The target is a DUF7344 domain-containing protein from Haladaptatus.

Target sequence: MVQSESIRLDAVFNILSDGERRRVMNHLTNASDGTATLEELATLGNDSAGSEVRLRHIHLPRLDAAKLIEYDARTETIRYHDSPLLENILDCCLESDPAL

Starting minibinder sequence: SKVYDLLEEMVSKHSKDLSKIVDKIEKVDVKDVKKLLELINEVIEKLIEFHKEYLEVYSKAKTEEEKKKIIKEYDINRTRGILIINYIEKLASN

Computed backbone of the complex, before any changes:
Amino acid sequence: MVQSESIRLDAVFNILSDGERRRVMNHLTNASDGTATLEELATLGNDSAGSEVRLRHIHLPRLDAAKLIEYDARTETIRYHDSPLLENILDCCLESDPAL
Amino acid sequence: SKVYDLLEEMVSKHSKDLSKIVDKIEKVDVKDVKKLLELINEVIEKLIEFHKEYLEVYSKAKTEEEKKKIIKEYDINRTRGILIINYIEKLASN
């Protein structure tokens, strides 16, 4: 039960290997209520329309399957599920490459 | 296509190699700095091998579409190795 709710170390490296997913998780982990809308996430990069398509069909499904987020399609709202492991590894990215 | 099959094989091999190293990291004594440095060296060796394989697959690409896909997959999978190195370095620095 506890083990099945914890994201594995290797899975976090997989999730964060993609720059768009790193940007999304950085936004969500810094949000005061751990939430964001799809529109907010899509505007983080330079290509809002392309970003929205990739978020809907690639990134959000993967993040949801990893139990890092919940996506409510009715409200287009994303809620982050706290993961200390993900936050630790993401901080390593920021320390080494602040532009990420 | 044959290029995309080679790309998938290259990425799958790299992913398996890195996953084996991650398994070792999960078992390491974080105070054993020598072992942590050995694990970093293992990742670096795999990154060098992966880069050589990438150059070979890239040389066989015939279209810009193929080249773009190979570059994107290389970047994502190379970044996984870099993240692992950064994590080991964080463990070593406490």

All structures and outcomes here are computational predictions, and none has been measured in the laboratory.

Round 1 tests Y87L in helix 3 of the binder, where the tyrosine lies against target L9, F13 and I89. With this mutation, binding is predicted to weaken sharply relative to the starting design, which remains the reference. The variant cannot be placed reliably on the target. Leucine is probably too small to span the hydrophobic patch that the aromatic ring covers.

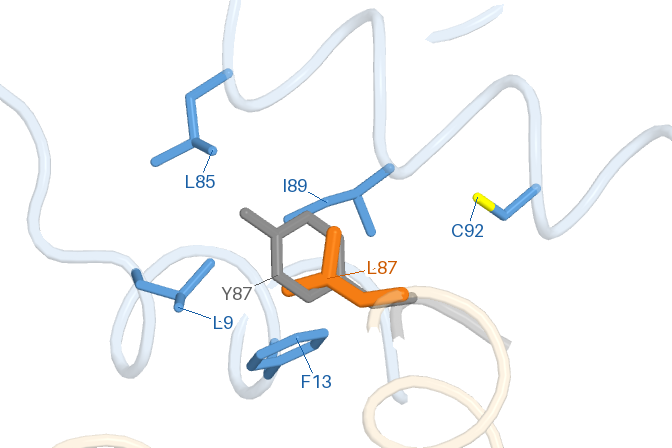
Y87L near target L9, F13 and I89, with the old side chain in gray, the new one in orange and target residues in blue. The close-ups each come from a single predicted structure, whose polar contacts are dashed; the discussion ignores those that don't recur across predictions.

Round 2 introduces I76N/R80K, also in helix 3. Binder I76 rests on target S17, while R80 forms a salt bridge with target D10 and touches F13. Predicted affinity increases, and the variant becomes the reference. N76 hydrogen-bonds to target D18, and K80 keeps the arginine's contacts while adding packing and a hydrogen bond to target N14. Both plausibly suit this polar stretch, but their contributions cannot be separated.

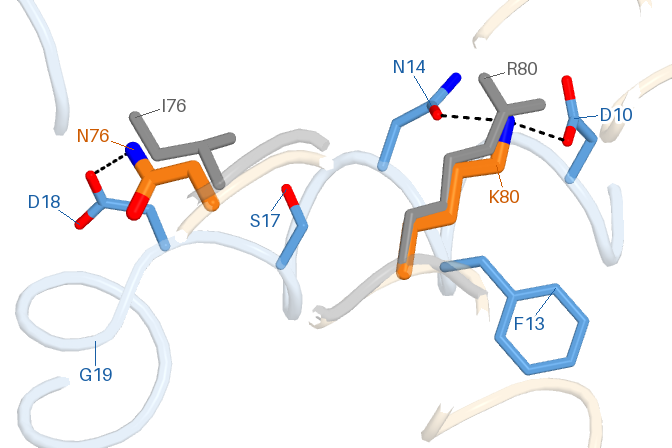
I76N/R80K beside target D10, F13, N14, S17 and D18.

Round 3 makes I84M at a helix 3 position that contacts target F13. This design is a stronger predicted binder and replaces the reference. Methionine touches the same residue, so the gain may come from a flexible, unbranched chain fitting the ring more closely.

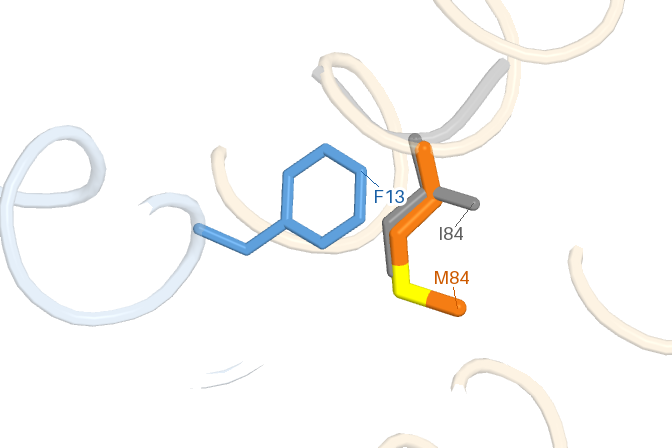
I84M next to target F13.

Round 4 tests D23N in helix 1, where the aspartate has no persistent contact with the target. The complex is expected to form less readily, and the mutation is dropped. Asparagine makes no lasting contact either, so direct contacts offer no explanation, although the lost charge may have attracted nearby target R8.

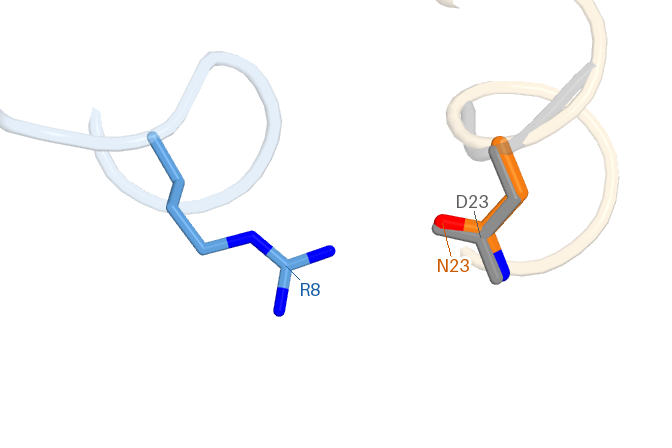
D23N and target R8.

In round 5, N76E replaces the asparagine that touches and hydrogen-bonds to target D18. The prediction is poorer binding, so N76 stays. Glutamate still reaches D18 but loses the hydrogen bond and brings two negative charges together, which probably causes repulsion.

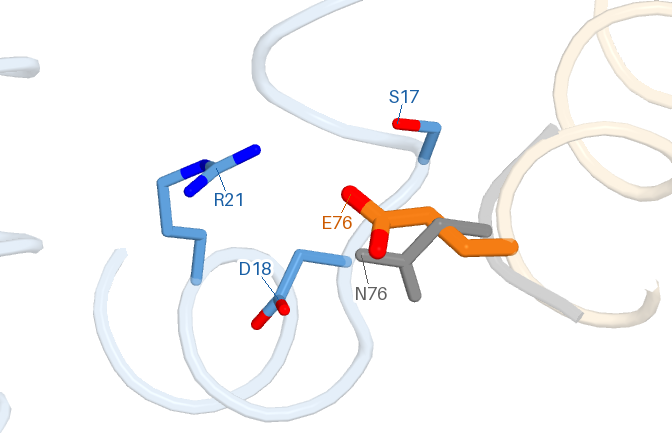
N76E near target S17, D18 and R21.

Round 6 combines S19D/K80F. Binder S19, in helix 1, hydrogen-bonds to target D10, while K80 pairs with the same aspartate and contacts F13 and N14. If both are introduced, modelled binding weakens greatly, and the reference stands. D19 puts a like charge beside target D10, and F80 retains the packing without the salt bridge or the hydrogen bond to N14. Leaving D10 without either polar partner is the likely cost, though neither mutation is isolated.

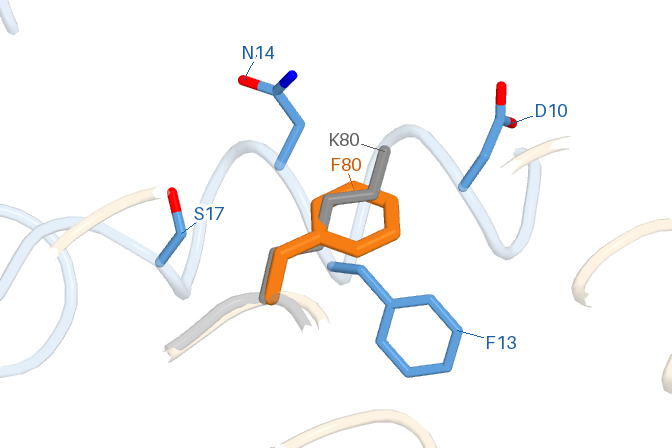
K80F among target D10, F13, N14 and S17.

Round 7 tests V22N in helix 1, where valine sits against target L9, D10 and F13. Computed affinity falls below that of the reference, which is retained. N22 hydrogen-bonds to target D10 but leaves L9, and binder S19 loses its own bond to D10. Binder D23, I25 and E26 gain contacts around target R8 and L9, apparently without compensating. An amide may be too polar or too large for this spot beside F13.

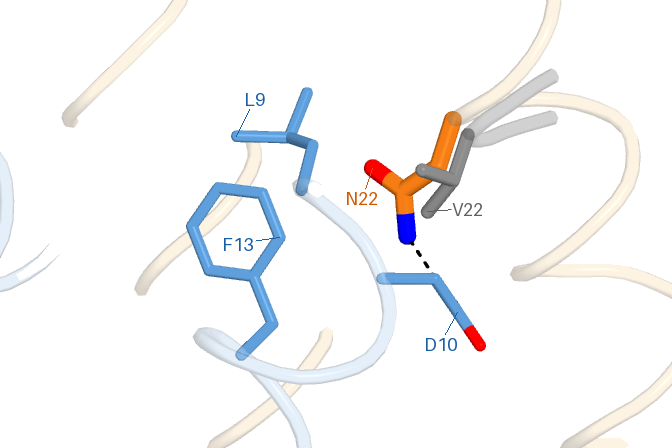
V22N facing target L9, D10 and F13.

Round 8 introduces V22I/L83I. Binder V22 touches target L9, D10 and F13, and L83, in helix 3, meets target F13, L16 and C93. The variant is a weaker predicted binder and is set aside. Both isoleucines keep the same partners, but binder K80 no longer packs against target N14. Extra bulk at 22 or altered branching at 83 could disturb the fit.

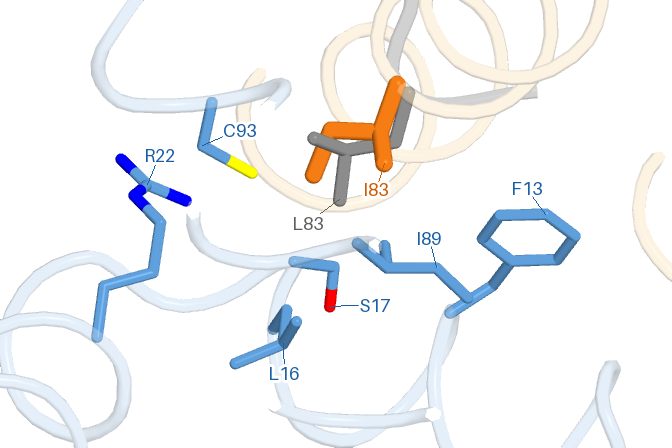
L83I near target F13, L16 and C93.

Round 9 makes K80P, replacing the lysine that engages target D10, F13 and N14. The complex is predicted to form far less readily, and K80 is kept. No dependable binding arrangement emerges. Proline removes the charge and probably distorts helix 3, which carries much of the interface.

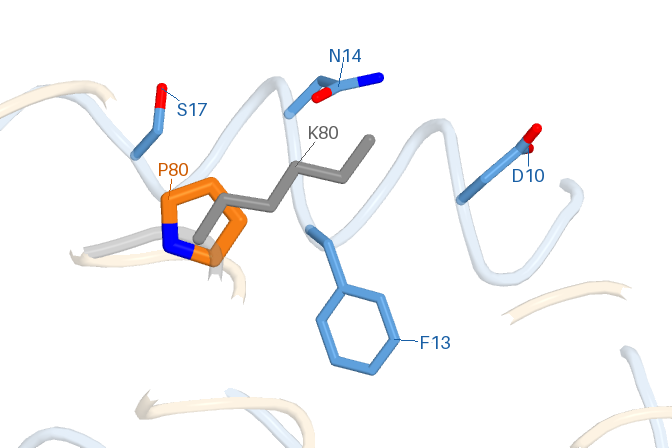
K80P near target D10, F13 and N14.

Round 10 pairs V22A/N77L. Binder V22 contacts target L9, D10 and F13, whereas N77 in helix 3 has no stable partner on the target. The computed result is improved binding, and this becomes the reference. A22 touches only D10 and F13, and L77 remains out of contact. Binder D23 gains a salt bridge with target R8, E26 packs against R8 and I25 reaches L9, while N76 loses its hydrogen bond to D18. Alanine may let helix 1 settle closer without burying a polar group, but leucine could also help by stabilizing helix 3.

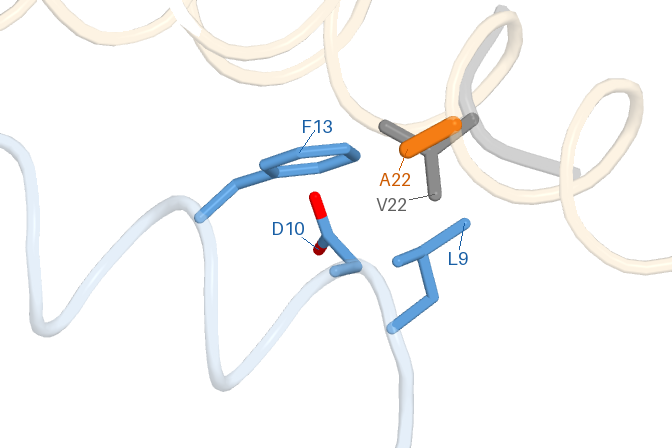
V22A facing target L9, D10 and F13.

Round 11 tests M84I, restoring the original residue where methionine contacts target F13. With this reversion, binding is expected to weaken, so M84 stays. Isoleucine still touches F13, and binder Y87 adds a contact with target L85. The result agrees with round 3 and suggests that side-chain shape matters here.

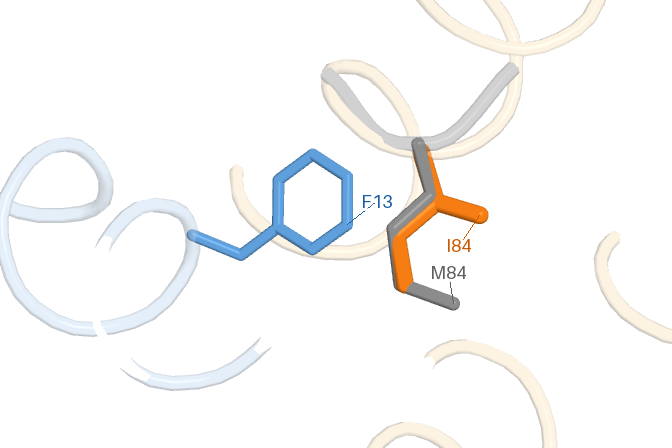
M84I beside target F13.

Round 12 introduces K72H/M84I. Binder K72, in helix 3, forms a salt bridge with target D18, and M84 lies on target F13. Predicted affinity decreases, leaving the reference unchanged. H72 only grazes D18, while I84 stays on F13. Binder N76 regains its bond to D18 and Y87 reaches target L85, but E26 stops packing against target R8. The lost salt bridge may matter, though M84I is unfavorable even alone.

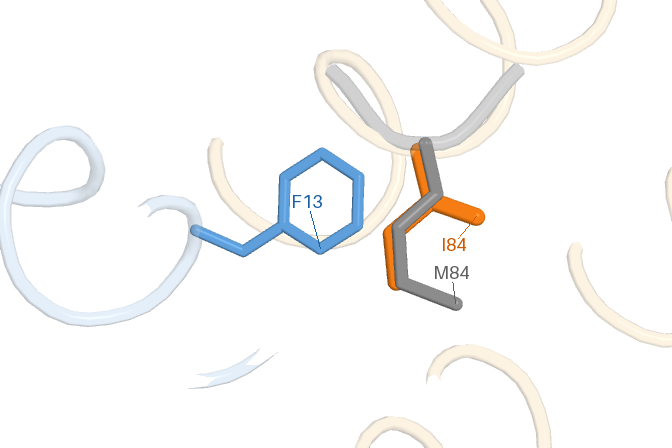
M84I, from the K72H/M84I variant, with target F13.

Round 13 combines V43T/M84I. Binder V43, in helix 2, has no lasting target contact, and M84 touches target F13. This is a weaker binder in the prediction and is not carried forward. T43 stays off the interface and I84 keeps F13, while binder K80 loses packing with target N14 and K90 loses packing and a hydrogen bond with target N88. M84I could account for the decline, leaving the effect of V43T unresolved.

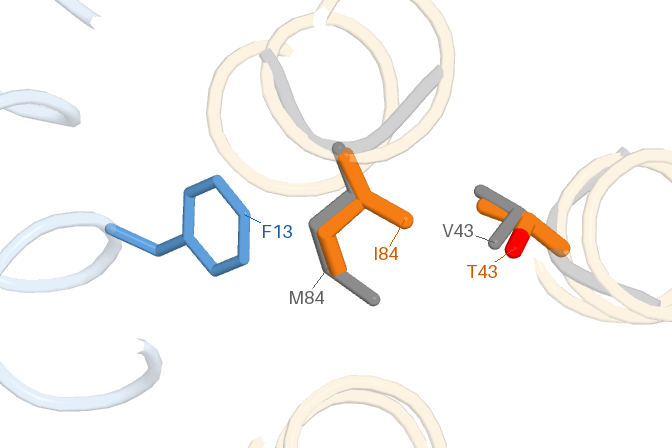
V43T/M84I, with target F13.

Round 14 tests E26Q/N76Q. Binder E26, in helix 1, packs against target R8 and L9, forms a salt bridge with R8 and hydrogen-bonds to the L9 backbone. N76 now only brushes target S17 and D18. The modelled complex forms less readily, and the reference holds. Q26 keeps the L9 contacts but loses R8, and Q76 hydrogen-bonds to S17. Binder K72 also loses its salt bridge with target D18, and K90 loosens its hold on target N88. The missing charge pairs probably outweigh the new hydrogen bond.

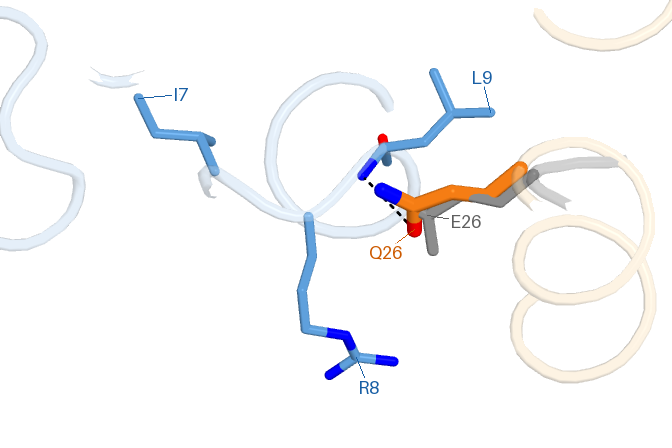
E26Q near target I7, R8 and L9.

Round 15 makes L36M in helix 2, at a position without sustained target contact. Predicted binding is essentially unaffected, and the reference keeps L36. Methionine also stays clear of the target, consistent with a conservative exchange away from the interface.

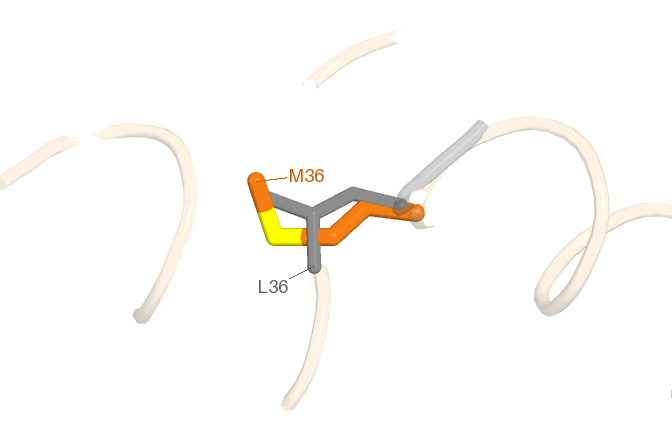
L36M, with no target residue close enough to be drawn.

Round 16 introduces E26L/K90R. Binder E26 engages target R8 and L9, while K90, in helix 3, hydrogen-bonds to target N88 and its backbone and touches C92. With both mutations, binding is predicted to weaken markedly, and neither is adopted. L26 shifts to target E5 and S6, and binder D23 also loses its salt bridge with R8. R90 keeps the N88 backbone bond and C92 contact, trading its other N88 contacts for salt bridges with target D91 and E95. Losing both acidic partners of R8 is a plausible cause, though K90R may contribute.

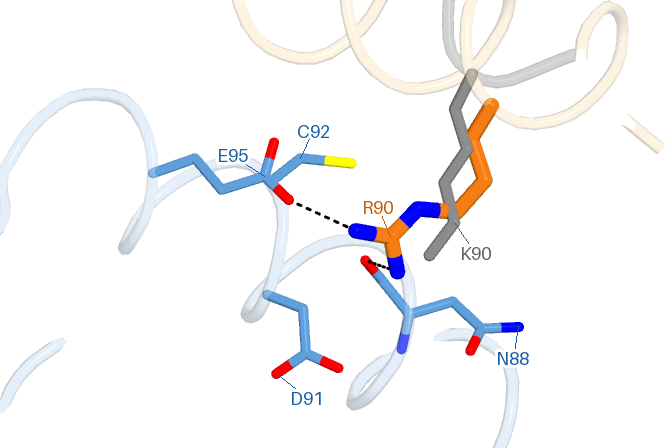
K90R among target N88, D91, C92 and E95.

Round 17 pairs I25F/N76H. Binder I25, in helix 1, rests on target L9, and N76 sits at the margin of target S17 and D18. Computed affinity is lower, and the reference is retained. F25 reaches target L9 and F13, H76 hydrogen-bonds to D18, and binder Y87 adds contacts with target N88 and C92. However, binder E26 loses target R8 and its bond to the L9 backbone, perhaps because the larger ring at 25 displaces it.

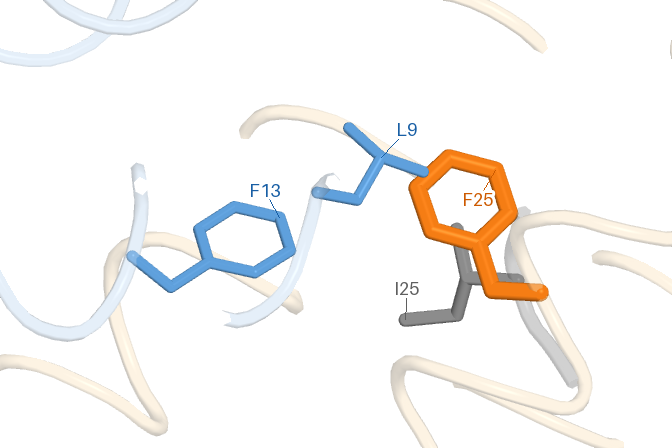
I25F against target L9 and F13.

Round 18 tests E26W/L83F. Binder E26 holds target R8 and L9, and L83 lies against target F13, L16 and C93. The variant is a much weaker predicted binder and is discarded. W26 touches target S6 and L9 without the glutamate's polar bonds, and F83 keeps the leucine's partners while extending to target R22. Binder K80 and K90 lose packing with target N14 and N88, respectively. Lost polar anchoring and crowding by the rings could both contribute.

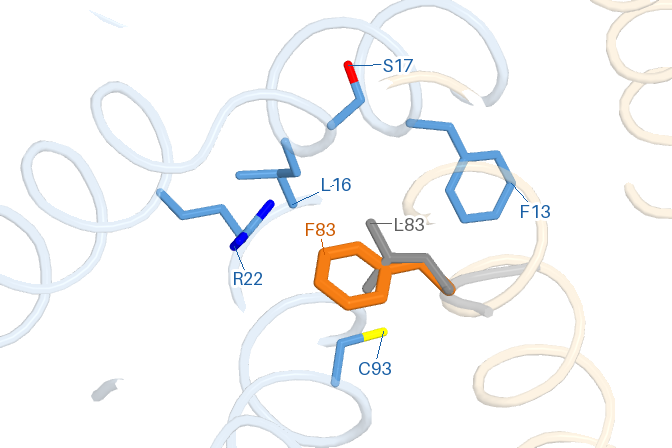
L83F near target F13, L16, R22 and C93.

Round 19 combines K68E/M84I. Binder K68, in helix 3, has no persistent target contact, while M84 meets target F13. The complex is expected to form less readily, so the reference is unchanged. E68 makes no stable contact and I84 remains on F13. Binder Y87 gains target L85, and E26 loses packing with target R8. The decline resembles that of M84I alone, so no separate effect can be assigned to K68E.

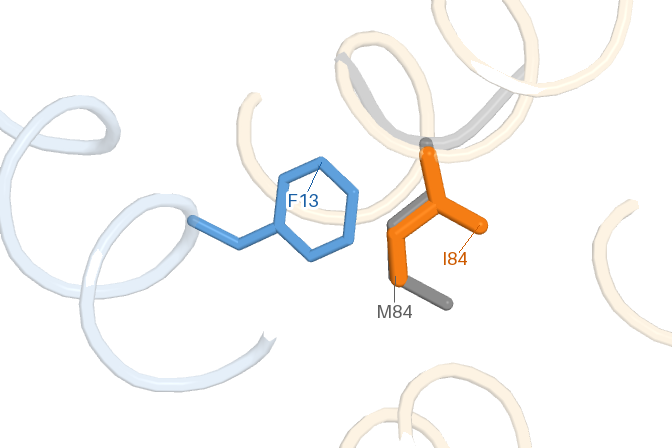
M84I, from the K68E/M84I variant, with target F13.

The best design overall is the round 10 variant, which carries V22A/I76N/N77L/R80K/I84M. Its interface is modelled with confidence, and it is predicted to bind far better than the starting design.

Final sequence: SKVYDLLEEMVSKHSKDLSKIADKIEKVDVKDVKKLLELINEVIEKLIEFHKEYLEVYSKAKTEEEKKKIIKEYDNLRTKGILMINYIEKLASN

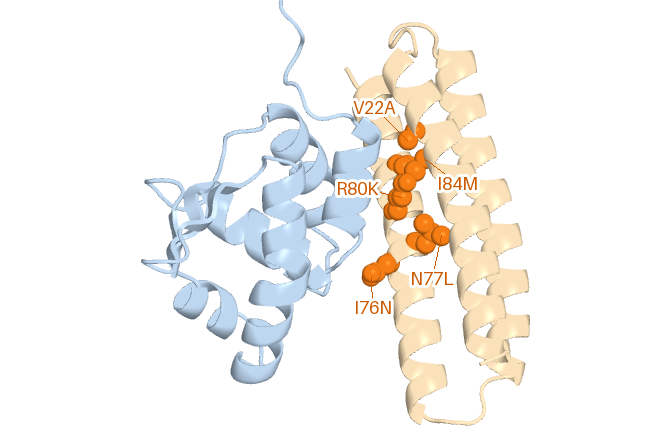
The final complex, with the target in pale blue, the binder in pale orange and side chains that differ from the start as orange spheres.

For this target, the predictions favor a closely fitted hydrophobic center on F13 and neighboring L9, L16, I89 and C93, covered by binder helices 1 and 3. The clearest preferences are for the aromatic Y87 over leucine and the flexible M84 over isoleucine. A small residue at 22 and aliphatic residues at 25 and 83 also appear suitable, although that evidence comes largely from paired mutations.

Around this center, the predictions favor complementary charges and hydrogen bonds. Binder D23 and E26 pair with target R8, K80 and S19 with target D10, and K72 with target D18, while K80 also bonds to N14 and K90 to N88. They disfavor acidic residues beside target D10 or D18, loss of the negative charges near R8, proline within helix 3, and bulky replacements that add contacts while displacing these polar interactions.